User: The target is human profilin-1: AGWNAYIDNLMADGTCQDAAIVGYKDSPSVWAAVPGKTFVNITPAEVGVLVGKDRSSFYVNGLTLGGQKCSVIRDSLLQDGEFSMDLRTKSTGGAPTFNVTVTKTDKTLVLLMGKEGVHGGLINKKCYEMASHLRRSQY

The starting antibody Fv, numbered sequentially along each chain, is: VH: QVQLVQSGAEVKKPGASVKVSCKASGYTFTDHDINWVRQAPGQGLEWMGEIFLERLKTYYDEKFQGRVTMTRDTSISTAYMELSRLRSDDTAVYYCARPPYLFLSGLDYWGQGTTVTVSS VL: DIQMTQSPSFLSASVGDRVTITCRASQSVYKLLAWYQQKPEKAPKRLIYKASSLQSGVPSRFSGSGSGTEFTLTISSLQPEDFATYYCQQTYSYPRTFGQGTKLEIK

Here is the predicted structure of the unmutated complex.
């Protein structure tokens, strides 16, 4: 009930194609996500890469989110006062790519993927604001 | 009881500067951005800029770049807008306004406005 | 910059009329569009956000619709207190531009 409402709020303005809230402590799991999209398929291994201590290998190798390959543009996910990471999806054959932001709260990761042409700054701002809201709610 | 209370009216000569204050109450000050909007007599609303209070980052409309500075003092929950090198066409009511928390939804609370008159 | 163009600039209507004001963006702003009402010598009041969401406390005769580049504000049955100037604003990109306004007068 409650977690899906956050997904609906993130999606309501039409700028985004996918969103998720993911628990990363102990046994990582997707708490809510857009059904039938990419982030609903995020795995514990993928969560481990996002919150792991190795902050350099993914710049060379990229990472995946629900199987979707992504390049890391900027990583401040573990940095106090920021807790955000910007990514861009990879594609082959000239298919469009999309901006992604991951933000981290005490208990969750918030993930947001923009539609084609939506700037990363907007995606970052939306994702950051949701994370700040969750922190005010003790998550 | 969200409130934004602005400083009083100002009369200035061309070439001077004005600094308008906007004191917030009824919410956690740094949880929301502050926008500044002006309205010349008989004219429409003109967006001037935005200050992100938590990240302390500013965005200004190009027409004010180099003349406007937006700042804040979190210890007294107050935002400021300073406009320099004033001209007669800067005569306007200046508003501070707050977007809602989340989702880029416009400006849900507005200050009462501060009239700035620039005359020789 | 994204230009916001309202039409009409001026509108005269009678109590009880259905009134529609339009706002066009020079490029897509998705649903990131707000509507404001401003009465003389008062600060603006937000009526609608995200194109169609009604602000709490705003009468249900006000509604908004649209996405992309074309948006409308509708007053289903005009009341005497609705005499005001109405503005749209896109909130998608910087600068967060307003439309030029629509002055609504009651006959």
């Amino acid at each position: 009930a409650g977690w899906n409402a956050y997904i609906d709020n993130l999606m309501a303005d039409g700028t985004c194609q996918d969103a998720a809230i993911v628990g990363y402590k102990d046994s990582p799991s997707v708490w809510a996500a857009v059904p039938g999209k990419t982030f609903v398929n995020i795995t514990p291994a993928e969560v481990g890469v996002l919150v792991g201590k190795d902050r350099s290998s993914f710049y060379v190798n990229g990472l995946t989110l629900g199987g979707q390959k992504c390049s890391v543009i900027r990583d401040s996910l573990l940095q106090d006062g920021e807790f955000s990471m910007d990514l861009r999806t990879k594609s082959t054959g000239g298919a469009p790519t999309f901006n992604v932001t991951v933000t981290k709260t005490d208990k969750t990761l918030v993930l947001l993927m923009g539609k084609e042409g939506v700037h990363g700054g907007l995606i970052n701002k939306k994702c950051y604001e949701m994370a700040s809201h969750l922190r005010r709610s003790q998550y | 009881q969200v409130q934004l209370v602005q400083s009083g009216a100002e009369v200035k000569k061309p070439g001077a500067s004005v600094k308008v204050s906007c004191k917030a109450s009824g919410y956690t000050f740094t949880d929301h951005d502050i926008n500044w909007v002006r309205q010349a007599p008989g004219q429409g609303l003109e967006w001037m800029g935005e200050i992100f209070l938590e990240r302390l980052k500013t965005y200004y409309d190009e027409k004010f770049q180099g003349r406007v500075t937006m700042t804040r003092d979190t210890s007294i929950s107050t935002a400021y807008m300073e406009l320099s090198r004033l001209r007669s066409d800067d005569t306007a009511v200046y508003y501070c306004a707050r977007p809602p928390y989340l989702f880029l939804s416009g400006l849900d609370y507005w200050g009462q406005g501060t009239t700035v008159t620039v005359s020789s | 910059d994204i230009q916001m163009t309202q039409s009409p600039s001026f509108l005269s209507a009678s109590v009880g009329d259905r009134v529609t004001i339009t706002c066009r963006a020079s490029q897509s702003v998705y649903k990131l569009l707000a509507w404001y009402q401003q009465k003389p010598e008062k600060a603006p009041k937000r009526l609608i956000y995200k194109a169609s969401s009604l602000q709490s406390g705003v009468p249900s005769r006000f509604s908004g619709s649209g996405s992309g580049t074309e948006f409308t504000l509708t007053i289903s049955s005009l009341q005497p207190e609705d005499f005001a100037t109405y503005y749209c604003q896109q909130t998608y990109s910087y600068p967060r531009t307003f439309g030029q306004g629509t002055k609504l007068e009651i006959k």

Reply: Every structure and binding outcome here is computed rather than measured.

User: How does binding shift, if at all, with light-chain Y30L?

Reply: Predicted binding shifts sharply downward. Light-chain Tyr30 lies against the target's Gly14, Thr15 and Val118, and the leucine variant has no reliable pose. A broad ring may cover these loop residues better than a shorter, branched side chain.

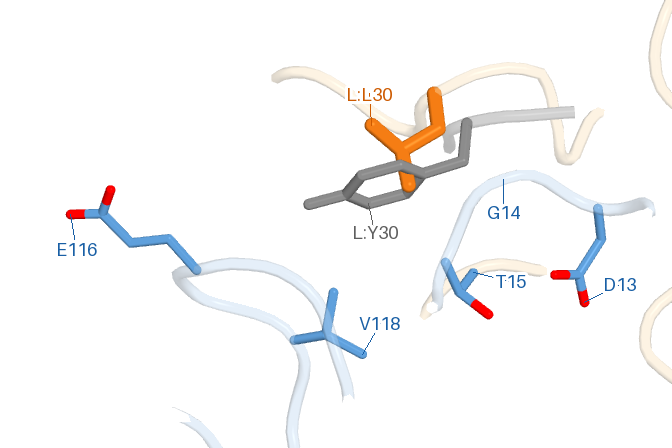
Light-chain Y30L, with the old side chain gray, the new one orange, and target residues including Gly14, Thr15 and Val118 blue. Here and below, any dashes link polar atoms that lie close in one sampled model; a bond that most other predictions lack is treated as absent in the text.

User: Is heavy-chain F103V with light-chain Y30H and Y94A a neutral change?

Reply: No, it is predicted to be very detrimental. Heavy-chain Phe103 nestles among the target's Asn9, Leu10, Lys126 and Met130, while light-chain Tyr94 only grazes target Lys125. With Tyr30 also replaced and no dependable pose, no single swap can be blamed.

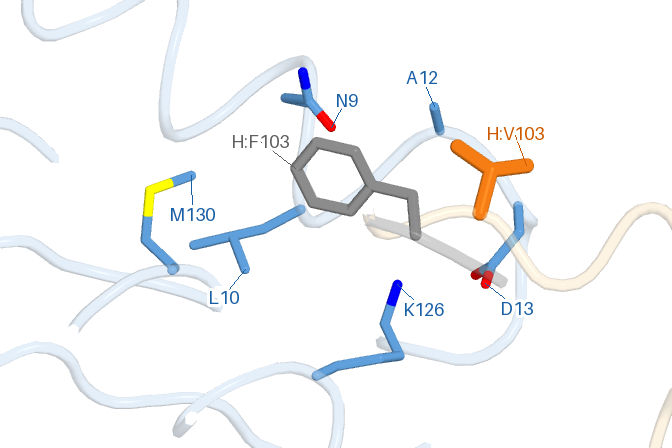
Heavy-chain F103V near target Asn9, Leu10, Lys126 and Met130.

User: Do heavy-chain E54D and Y101G with light-chain Y30F enhance affinity?

Reply: No, expected affinity is greatly diminished. Originally, heavy-chain Glu54 hydrogen-bonds to target Tyr128, and heavy-chain Tyr101 rests on target Ser132, His133 and Arg136. The swaps shorten the acid, remove that ring and take away Tyr30's hydroxyl, but the pose is too uncertain to show which matters.

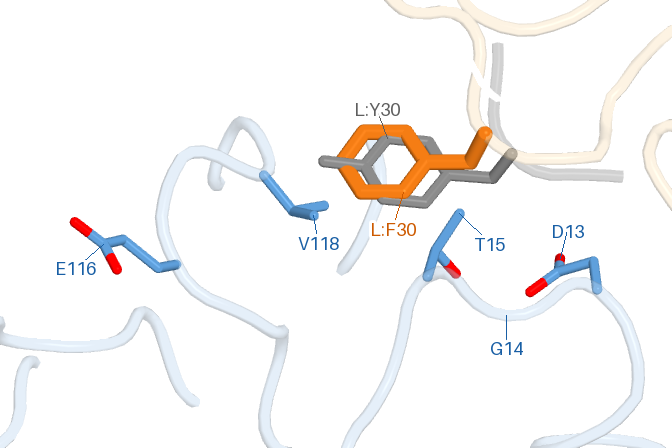
Light-chain Y30F near target Gly14, Thr15 and Val118.

User: Can light-chain Y94E be regarded as beneficial?

Reply: No, it is modelled as inconsequential. Tyrosine only brushes target Lys125, and glutamate finds no lasting partner despite its complementary charge. Elsewhere, light-chain Tyr92 gains a hydrogen bond to the target's His119 backbone, while heavy-chain Glu54 loses its bond to target Tyr128.

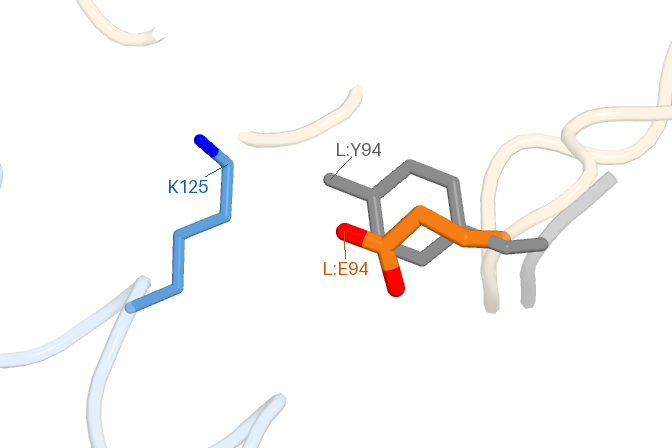
Light-chain Y94E near target Lys125.

User: Does the heavy-chain D31W variant bind more tightly or more loosely?

Reply: More tightly, by prediction, and it replaces the starting design as the incumbent. Aspartate forms a salt bridge with target Arg136; tryptophan gives that up but still packs there. Its broad ring plausibly offers arginine's flat, charged group a better surface.

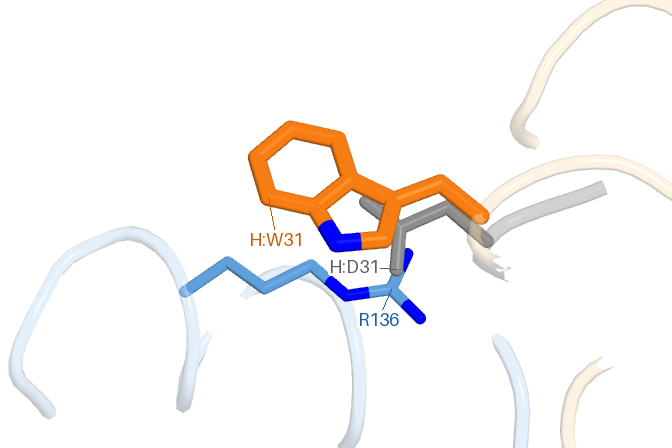
Heavy-chain D31W beside target Arg136.

User: How does binding shift with heavy-chain Y101Q?

Reply: It is predicted to shift downward. Tyrosine leans on target His133 and Arg136, and glutamine hydrogen-bonds to both. However, heavy-chain Leu102 and Phe103 lose their packing on target His133 and Met130, respectively. The new bonds may come at the cost of how the neighbouring residues sit.

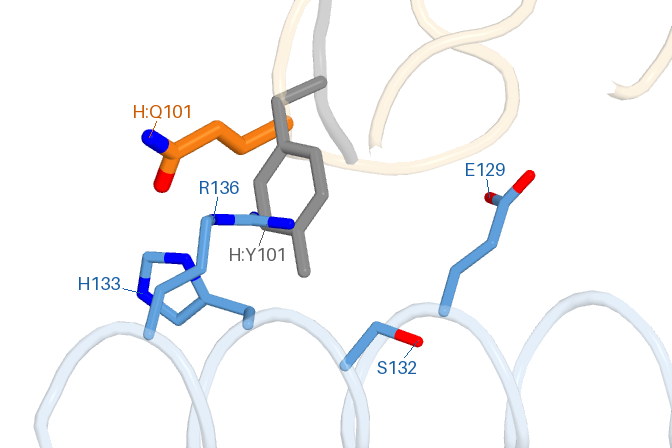
Heavy-chain Y101Q near target His133 and Arg136.

User: Is combining heavy-chain L102I and L104Y with light-chain L32K neutral?

Reply: No, the computed effect is severely detrimental. In the incumbent, heavy-chain Leu102 meets target Glu129 and His133, heavy-chain Leu104 meets target Leu122, Lys125 and Lys126, and light-chain Leu32 meets target Asp13 and Thr15. Altered branching, bulk or charge could spoil these fits, but no trustworthy pose settles which.

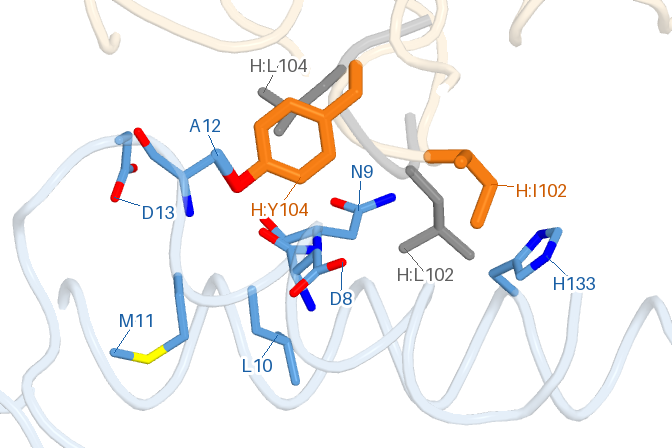
Heavy-chain L104Y and L102I with target Asn9, Asp13 and His133, the old binder overlaid on the new pose.

User: Does heavy-chain E54G enhance affinity over the incumbent?

Reply: No, predicted affinity is probably diminished. Here glutamate packs against target Tyr128, hydrogen-bonds to Ser132 and pairs with Arg136. Glycine keeps only a faint touch on Tyr128, suggesting that reach and negative charge both help along this helix.

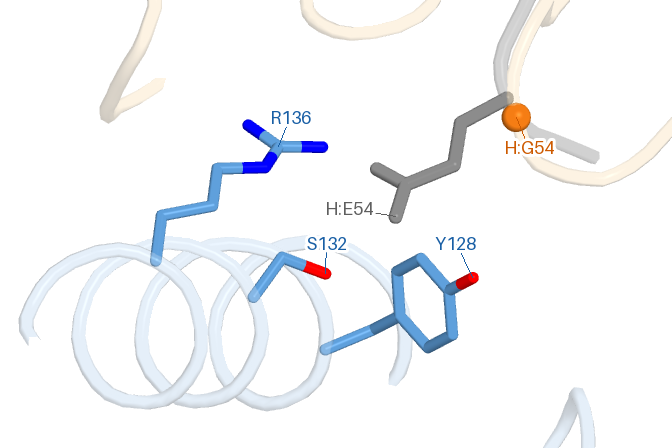
Heavy-chain E54G near target Tyr128, Ser132 and Arg136.

User: Can heavy-chain R55N with L104Y be considered beneficial?

Reply: No, the prediction is that it is probably detrimental. Asparagine loses arginine's salt bridge to target Glu82 and hydrogen bond to Asn124, and hardly reaches Tyr128. Tyrosine merely skims target Lys125 and Glu129, giving up leucine's close packing. Either loss could be responsible.

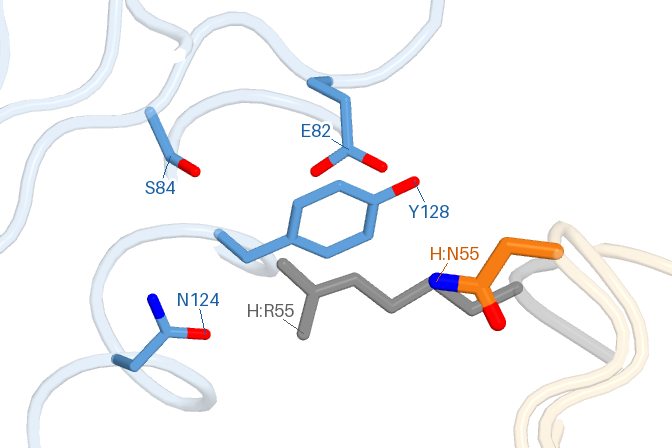
Heavy-chain R55N near target Glu82, Asn124 and Tyr128.

User: Do heavy-chain W31Y, Y101G and L102F make binding tighter or looser?

Reply: Neither; the variant is expected to bind about as well. Tyrosine keeps tryptophan's contact with target Arg136, and phenylalanine keeps leucine's with target Glu129 and His133. Glycine gives up Tyr101's packing, so that ring seems dispensable in this setting.

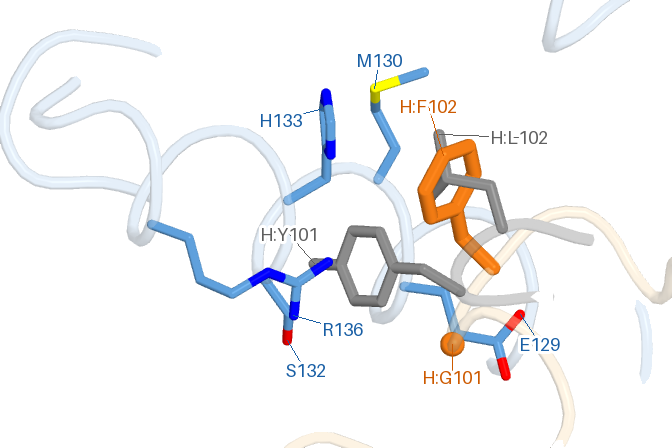
Heavy-chain L102F and Y101G near target Glu129, His133 and Arg136.

User: How does binding shift with heavy-chain T58E, Y101G and L104G?

Reply: Modelled binding shifts upward, making this the incumbent. Position 58 has no stable target contact before or after. The glycines surrender Tyr101's packing on target His133 and Arg136 and Leu104's on target Leu122, Lys125 and Lys126. Light-chain Tyr92 gains contact with target His119, but the contacts do not really explain the improvement.

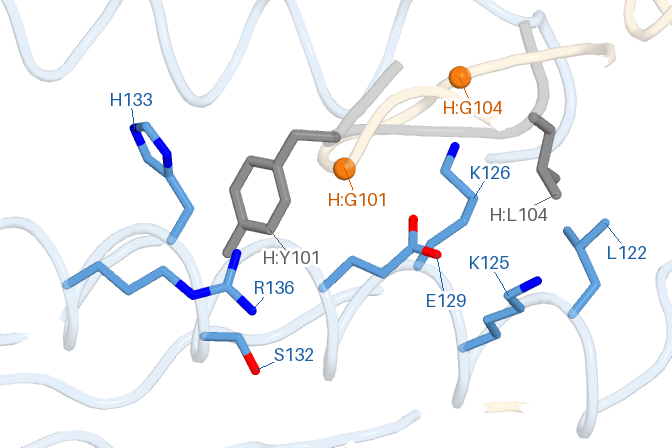
Heavy-chain Y101G and L104G near target Leu122, Lys125, His133 and Arg136.

User: Is heavy-chain R55F with light-chain Y92V neutral for binding?

Reply: No, it is predicted to be strongly detrimental, with no credible pose. Phenylalanine cannot reproduce arginine's polar links to target Glu82 and Asn124, although it removes a like charge near target Arg74. Valine may also be too small to replace tyrosine across target Thr15, His119 and Leu122.

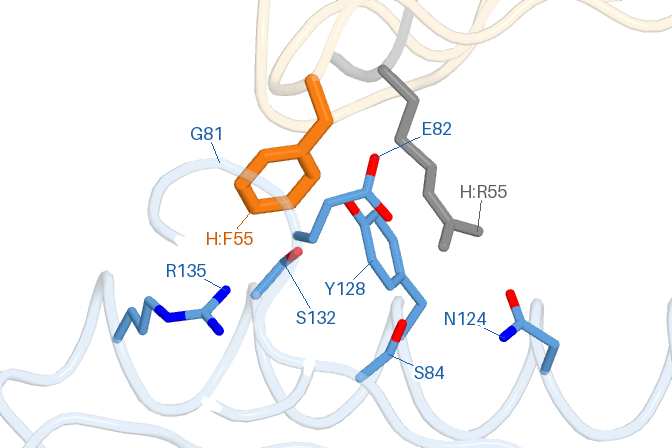
Heavy-chain R55F near target Glu82, Asn124 and Tyr128.

User: Does the heavy-chain F52E and G104L variant show enhanced affinity?

Reply: Yes, predicted affinity is enhanced, and it becomes the incumbent. Where phenylalanine simply rests against target Lys125, glutamate forms a salt bridge. Leucine restores the packing on target Leu122, Lys125 and Lys126 that glycine lacks. Lysine's charged tip and greasy stem could reward both swaps, so neither takes sole credit.

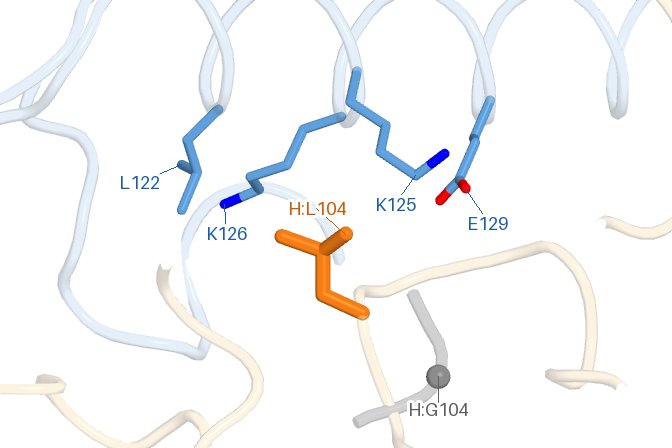
Heavy-chain G104L near target Leu122, Lys125 and Lys126.

User: Can heavy-chain F103T with light-chain K50Y be regarded as beneficial?

Reply: No, it is computed to be inconsequential, so the incumbent stays. Threonine trades phenylalanine's packing on target Asn9 and Met130 for packing and a side-chain hydrogen bond at Glu129. Tyrosine settles against target Ala12 and Asp13, which lysine scarcely reaches. Gains and losses may cancel.

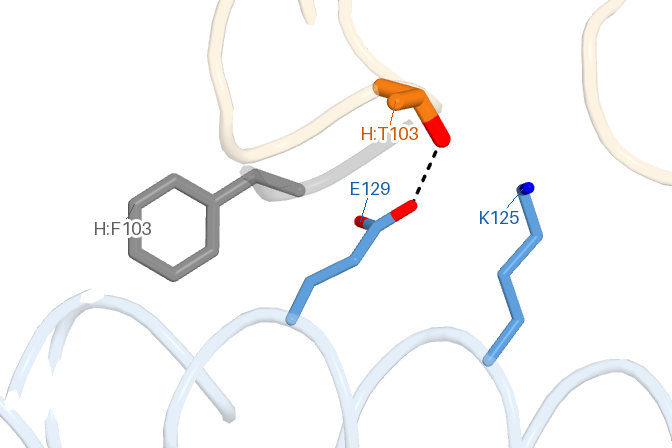
Heavy-chain F103T with target Lys125 and Glu129, the old binder overlaid on the new pose.

User: Is binding tighter or looser with heavy-chain W31D and L102Y plus light-chain S53T?

Reply: Looser, according to the prediction. Aspartate still meets target Arg136, but without a ring. Tyrosine retains leucine's contact with target His133 but not Glu129, and light-chain position 53 stays out of steady contact. Undoing the favourable D31W swap likely contributes, though it is not isolated here.

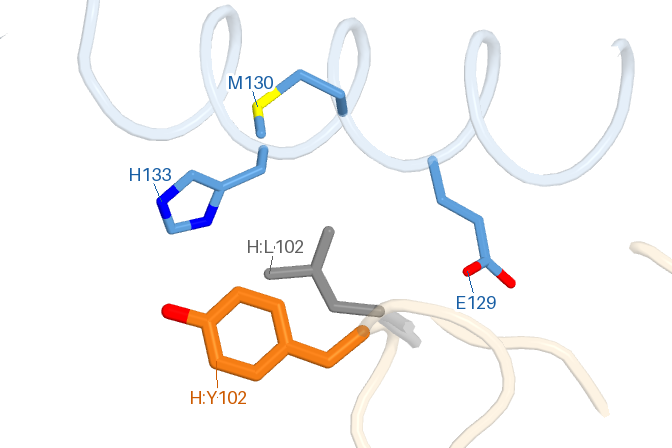
Heavy-chain L102Y near target Glu129, Met130 and His133.

User: Which design ranks highest, and what does this target want?

Reply: The incumbent, carrying heavy-chain D31W, F52E, T58E and Y101G, is predicted to bind far better than the start: VH: QVQLVQSGAEVKKPGASVKVSCKASGYTFTWHDINWVRQAPGQGLEWMGEIELERLKEYYDEKFQGRVTMTRDTSISTAYMELSRLRSDDTAVYYCARPPGLFLSGLDYWGQGTTVTVSS VL: DIQMTQSPSFLSASVGDRVTITCRASQSVYKLLAWYQQKPEKAPKRLIYKASSLQSGVPSRFSGSGSGTEFTLTISSLQPEDFATYYCQQTYSYPRTFGQGTKLEIK

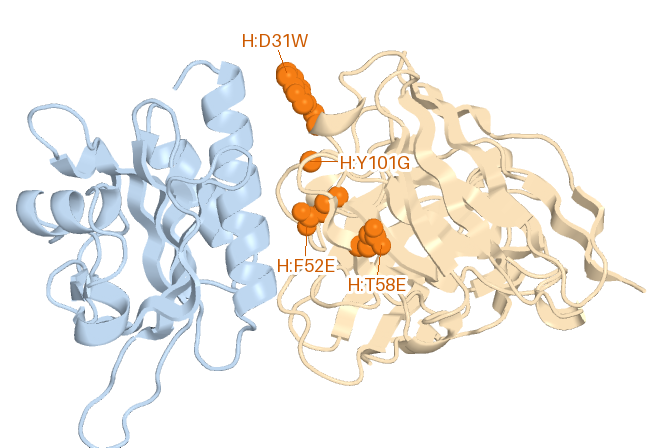
The final complex, with the target pale blue, the binder pale orange and side chains that differ from the start as orange spheres.

The predictions favor matched charges and close packing along the target helix from Leu122 to Arg136. Heavy-chain Asp33, Glu50 and Glu52 pair with target Lys125, heavy-chain Glu54 with target Arg136, and heavy-chain Arg55 with nearby target Glu82. An aromatic at heavy-chain 31 covers that same arginine, while hydrophobic heavy-chain Leu102, Phe103 and Leu104 line the helix. Light-chain Tyr30, Lys31, Leu32 and Tyr92 hold the target loop from Asp13 to Thr15.

Single swaps argue against leucine at light-chain 30, aspartate at heavy-chain 31, glutamine at heavy-chain 101 and probably glycine at heavy-chain 54. Replacing heavy-chain Arg55 or putting tyrosine at heavy-chain 104 also looks unfavorable, though only combined swaps show it. With the same caveat, the heavy chain can tolerate glycine at 101, phenylalanine at 102 or threonine at 103.